# Designing a minibinder against a Brevundimonas phage tail assembly protein

The target was a phage tail assembly protein from an unclassified Brevundimonas, possibly a single domain of it: MTDKTPTAVAVASSNITVVKDSDGRELHIKKLNTLEGAKLTRACGDAASNQPYMIYATLAASVRQIDDTPMQFPKSVDQVESLIGRLDDAGMEAVARWAESLAPQNQDDVWSAAKN

The starting design was a three-helix minibinder of 75 residues: SEIDNYTEEELRFYLRFYMRMFFASEEELEEFLRLNEESVENNPNPSEESRAHLRFLRRLFRLYKREEEEKKKKQ

In silico complex, binder last:
């Protein structure tokens, strides 16, 4: 029952991680998919050539809800920066820590290399 | 233009970040590159920043392919 076809949209929504930031807010975080990544790149416009900026934008866009408030996916640089500002240092640090906790492909790669 | 001057070590850092955050597979990375290529190609007068960003993504994809080939050789 792990079909990743049309029902995967509903299953993909179950990949939300909830973390607390240092201000006690609950952040609901979900990885971007490819289309969301492309839309974020377009929203950032010329700023997308700045890779440190894109890291902050990507982290911020991964936050889908703060406490009880759903966040809209940003559609412009102004909306990206508004989201970053809403997260503030506490929120950005929490989502960055979540991103660092994602399983590195290295463990899977070592395991795959050993089996192949 | 600073984006053109990233070292290979910096490119690896960005590749790893995007593989964690956007992509689960080579197919998703290829699709992301295609979407960005299409966006620039549909613009009759793309900015230098857009073109530089696309060059960066192409460098990331080439690095990914090279590292995948190196992994296969170690097996």

The site was largely helical. The binder's helix 1 lay across a hydrophobic patch formed by the target's Leu32, Ile55, Thr58, Leu59 and Trp98. Helix 2 covered the target's Thr34, Gly37 and Ala38, while helix 3 passed Asp46 and Gln51 and reached Asp109.

Every structure and every verdict on binding here came from computation, not experiment. Each step altered the best design so far, called the parent sequence, and was compared with it.

## The hydrophobic center and its margins

The first step combined Y14F and M21F, and the predicted outcome for engagement of the target was a loss. In helix 1, Tyr14 had rested on the target's Gln51 and Ile55. Met21 had touched the target's Thr58 and Trp98 and made a backbone hydrogen bond with Leu32. The variant could not be placed reliably, so its contacts were unknown. A rigid ring may have fitted poorly where flexible methionine had sat, but the missing tyrosine hydroxyl could also have mattered. Neither replacement was kept.

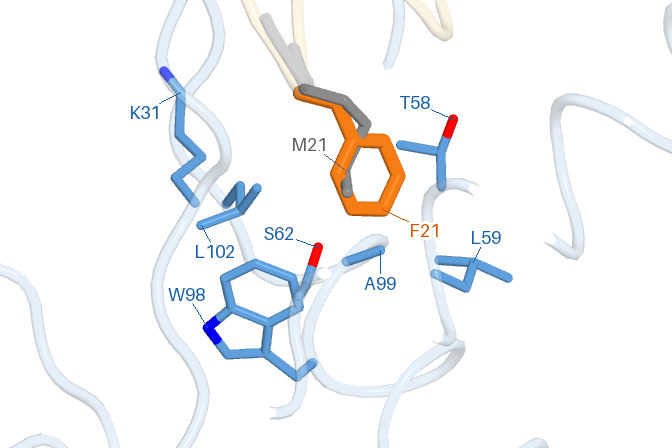
M21F near the target's Thr58, Leu59 and Trp98, with the old side chain gray, the new one orange and target residues blue. The close-ups each come from a single predicted structure, whose polar contacts are dashed; the discussion ignores those that don't recur across predictions.

Due to E67I and K71R, both in helix 3, the modeled interaction was reinforced. Glu67 had made no lasting contact, whereas Ile67 lay against the target's Trp111. Lys71 had formed a salt bridge with the target's Asp109, and Arg71 touched Val110 instead. New nonpolar contact plausibly helped, although the two contributions could not be separated. Both replacements entered the parent sequence.

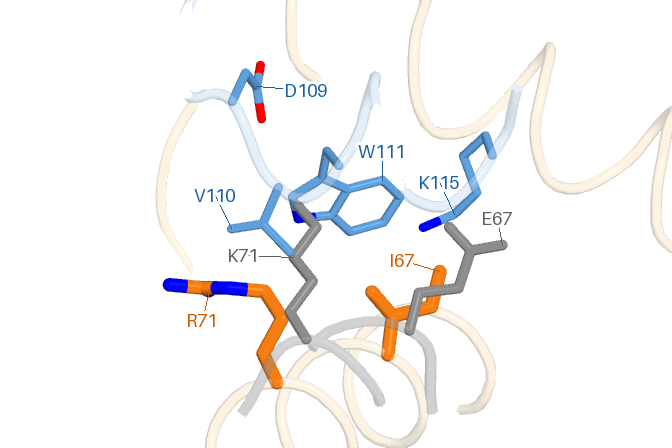
E67I and K71R beside the target's Asp109, Val110, Trp111 and Lys115.

With S39D, predicted binding came out stronger than for the parent sequence. Ser39, in helix 2, had no stable partner, but Asp39 formed a salt bridge with the target's Arg42. Elsewhere, the binder's Tyr64 took over from Arg71 against the target's Val110. Pairing a carboxylate with a nearby positive charge was the likeliest source of the gain, and S39D was carried forward.

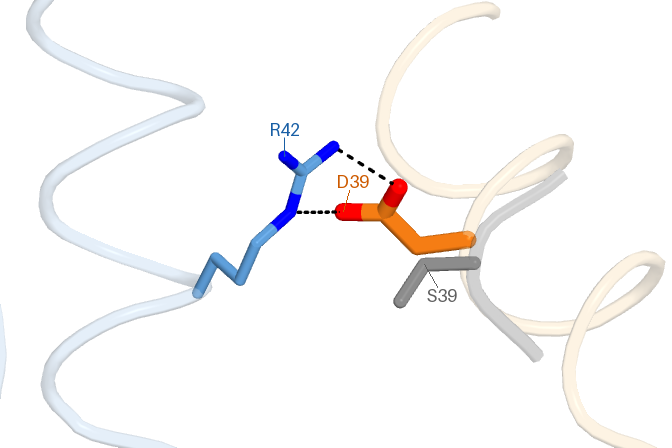
S39D and the target's Arg42.

## Helix 1 and the target's C-terminal end

The model indicated that R12K left the interface essentially as strong as before. The binder's Arg12 had hydrogen-bonded to the backbone of the target's Ala113 and Asn116, while Lys12 only grazed Trp111. A few contacts in helices 2 and 3 also disappeared. The arginine's bonds apparently added little, perhaps because a chain end is mobile and exposed to water. The parent sequence was retained.

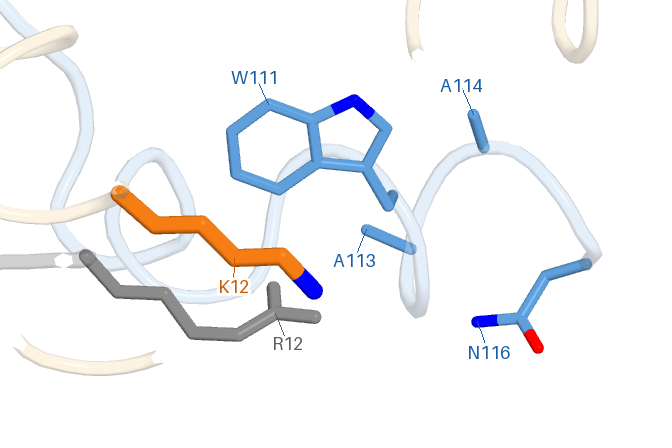
R12K near the target's Trp111, Ala113, Ala114 and Asn116.

The predicted outcome of R16L for engagement of the target was no appreciable change. Arg16, one helical turn along, had leaned on the target's Trp111, and Leu16 did likewise, suggesting that this contact needed no positive charge. The binder's Met21 and Ile67 gained contacts and Tyr64 lost one, with no net benefit. The replacement was not adopted.

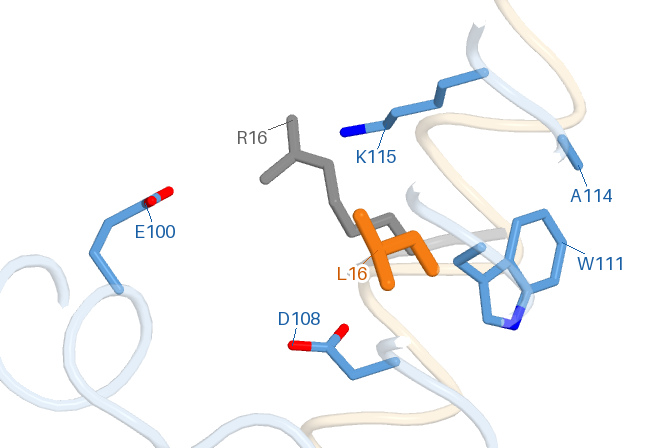
R16L among the target's Glu100, Asp108, Trp111, Ala114 and Lys115.

Due to R16K and F32H together, the computed interaction was severely undermined. Lys16 gave up the target's Trp111 and merely brushed Lys115. In helix 2, Phe32 had covered the target's Thr34, Gly37 and Ala38, whereas His32 reached only the last two. Since position 16 had accepted leucine, suspicion fell on the histidine, a smaller, more polar ring over a largely nonpolar surface. Neither replacement was tested alone, and both were discarded.

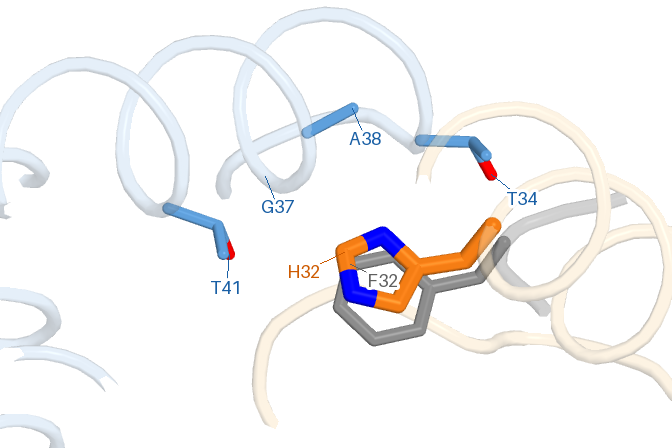
F32H over the target's Thr34, Gly37, Ala38 and Thr41.

## The surfaces around the target's Thr34 and Gln51

With F22I and E28G, predicted binding came out stronger than for the parent sequence. Ile22, in helix 1, met the same target residues as Phe22 had: Leu32, Gly37 and Thr58. In helix 2, Glu28 had scarcely reached the target's Thr34, but Gly28 hydrogen-bonded to it through the backbone. The binder's Met21 also regained its backbone bond with the target's Leu32 and touched Leu59. The smaller residues may together have let the chains settle closer, and both joined the parent sequence.

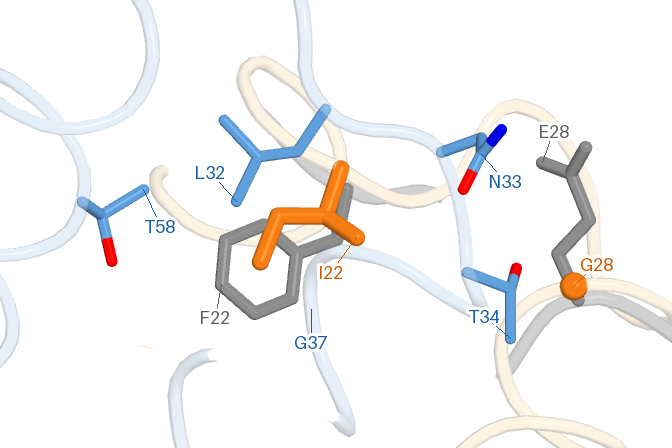
F22I and E28G beside the target's Leu32, Asn33, Thr34, Gly37 and Thr58.

According to the model, F13Y left the strength of the interface about the same. Both rings at this helix 1 position lay on the target's Ile55, and the added hydroxyl found no target partner. The shared ring evidently sufficed, and the parent sequence kept Phe13.

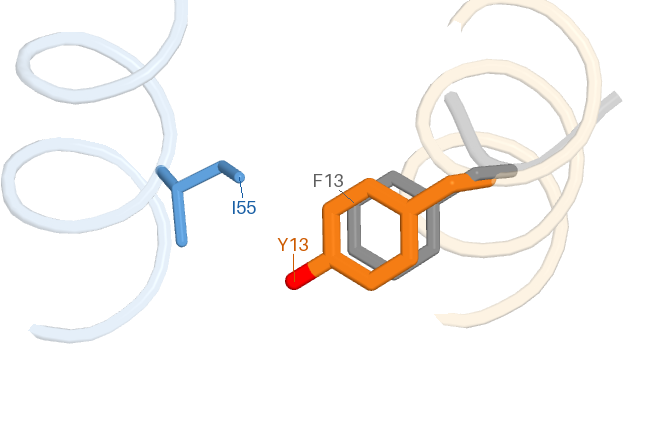
F13Y next to the target's Ile55.

The predicted outcome of Y6S for engagement of the target was a loss. Tyr6, in the binder's N-terminal loop, had pressed against the target's Gln51, where Ser6 made no sustained contact. The binder's Tyr18 also lost its packing on Gln51. A broad ring seemed to help enclose this glutamine in a way serine could not, and Tyr6 stayed.

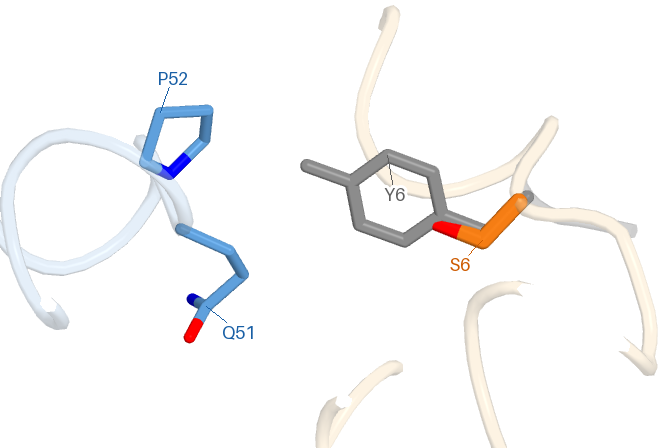
Y6S near the target's Gln51 and Pro52.

## From the target's Trp111 to Leu32

Following R12I, the modeled interaction was largely undisturbed. In this parent sequence, Arg12 had donated a hydrogen bond to the backbone of the target's Ala114. Ile12 could not, and made only glancing contact with Trp111. As with lysine earlier, the bond appeared dispensable, but the replacement offered no advantage and was dropped.

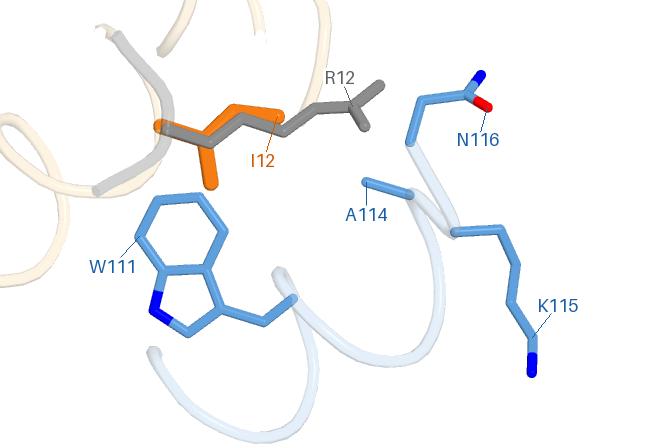
R12I near the target's Trp111, Ala114, Lys115 and Asn116.

With R20K and I67M, predicted binding came out about equal to that of the parent sequence. Lys20 preserved the arginine's backbone hydrogen bond to the target's Lys31 and its contact with Leu102, and added a bond to the backbone of Ala99. Ile67 had by then settled on the target's Val110, Ala113 and Ala114, while Met67 touched Val110 and Trp111. Each replacement conserved its chemical class, which probably explained the tolerance. Neither was kept.

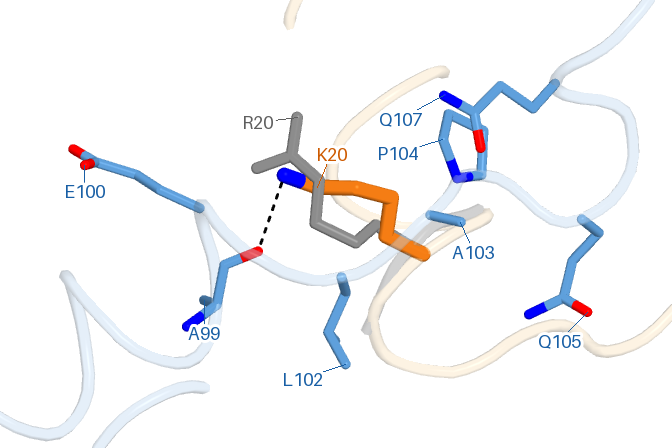
R20K beside the target's Ala99, Glu100, Leu102 and neighboring residues.

The model indicated that R16D and I22F weakened the interface. Asp16 retained hardly any of the arginine's contact with the target's Trp111. Phe22 kept the isoleucine's three target partners and added Asn33, yet the binder's Tyr18 lost its packing on the target's Gln51. The bulkier ring may have shifted helix 1, or aspartate, a poor helix former, may have unsettled it. The parent sequence stood.

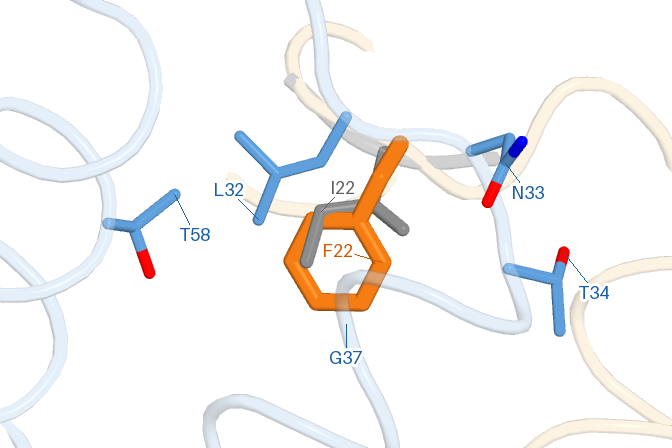
I22F among the target's Leu32, Asn33, Thr34, Gly37 and Thr58.

The predicted outcome of R16E for engagement of the target was no real change. Unlike Arg16, Glu16 held no steady contact with the target's Trp111 or anything else on that chain. Negative charge and lost contact here therefore seemed insufficient to explain the preceding result. The parent sequence kept its arginine.

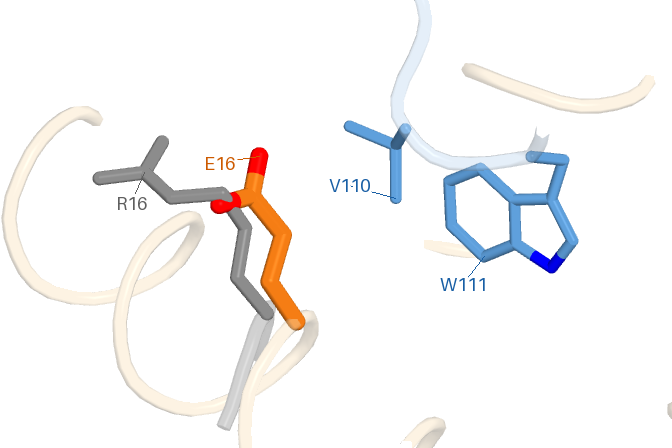
R16E near the target's Val110 and Trp111.

## The hydrophobic faces of helices 1 and 3

Due to I22F and I67E, the computed interaction was undermined. Phe22 again added the target's Asn33, while Glu67 touched Trp111 in place of Val110, Ala113 and Ala114, a nonpolar patch ill suited to a carboxylate. The binder's Gly28 lost its bond to the target's Thr34, and Tyr18 its packing on Gln51. Both pairs containing I22F had thus fared worse, which pointed toward isoleucine without isolating its effect. Both reversions were rejected.

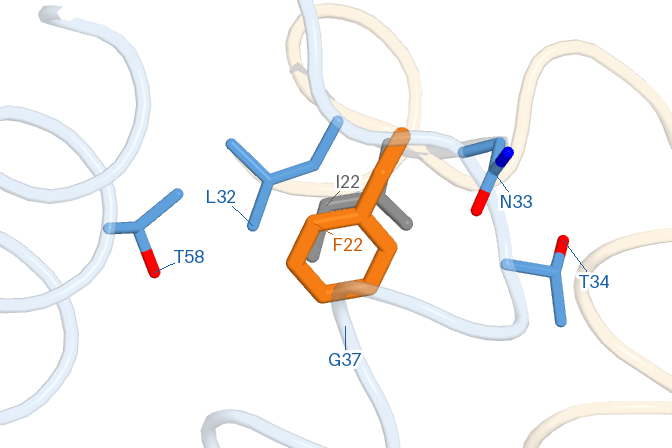
I22F with the target's Leu32, Asn33, Thr34, Gly37 and Thr58.

With F17I, predicted binding came out far weaker than for the parent sequence. Phe17, in the middle of helix 1, had spanned the target's Ile55, Thr58 and Leu59, but Ile17 reached only Ile55. The binder's Phe13, Arg20 and Met21 also lost contact with the target's Ile55, Leu102 and Trp98, respectively. Hydrophobicity alone was apparently not enough: the large ring seemed to seat the whole helix. Phe17 was retained.

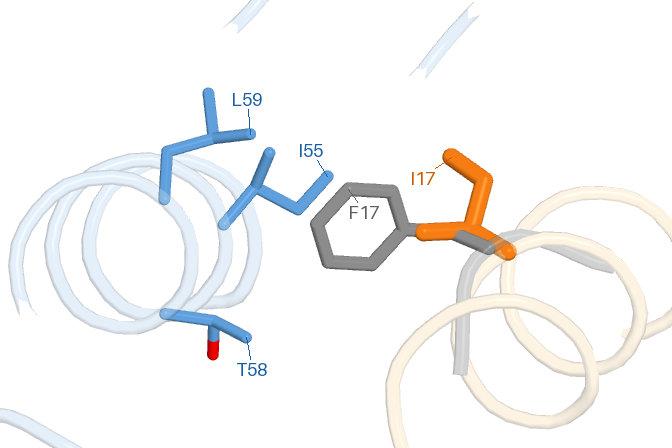
F17I against the target's Ile55, Thr58 and Leu59.

According to the model, L15I and R16F weakened the interface. Ile15 lay against the target's Trp111, which Leu15 had only skimmed, and Phe16 extended the arginine's Trp111 contact to Ala103 and Pro104. These additions did not explain the result. The binder's Tyr18 again lost its packing on the target's Gln51, so gains at the edge may have cost some fit elsewhere. Neither replacement was adopted.

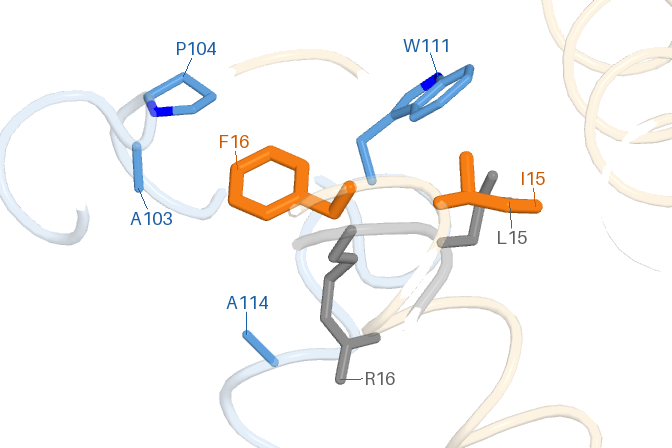
L15I and R16F near the target's Ala103, Pro104, Trp111 and Ala114.

## The assembled interface

The best design carried F22I, E28G, S39D, E67I and K71R: SEIDNYTEEELRFYLRFYMRMIFASEEGLEEFLRLNEEDVENNPNPSEESRAHLRFLRRLFRLYKRIEEERKKKQ

Its predicted binding was far better than that of the starting design, and its interface was modeled with confidence. In this complex, the binder's Arg71 formed a salt bridge with the target's Asp109.

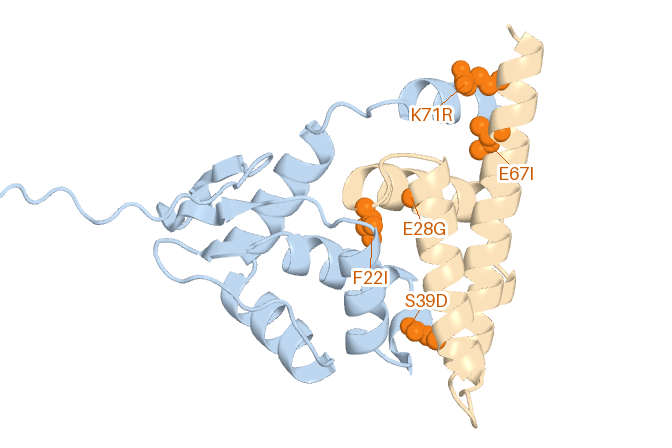
The final complex, with the target pale blue, the binder pale orange and side chains that differ from the start as orange spheres.

## What the target asked of a binder

The predictions favored a large aromatic residue at binder position 17, over the target's Ile55, Thr58 and Leu59, a tyrosine at 6 against Gln51, and an aspartate at 39 opposite Arg42. These preferences rested on single replacements and were the clearest.

Paired replacements gave more tentative support to the binder's Tyr14, Met21 and Phe32, to compact Ile22 with Gly28 near the target's Leu32 and Thr34, and to a nonpolar residue at 67, alongside Arg71, near the target's Val110. Binder positions 12 and 16 each tolerated quite different side chains, and 13 accepted either phenylalanine or tyrosine.

The predictions argued against shrinking the rings at binder positions 6 and 17 and, less certainly, against histidine at 32 or phenylalanine at 21 or 22. Extra contacts at the edge were no guarantee of better predicted binding, especially when the binder's Tyr18 lost its packing on the target's Gln51.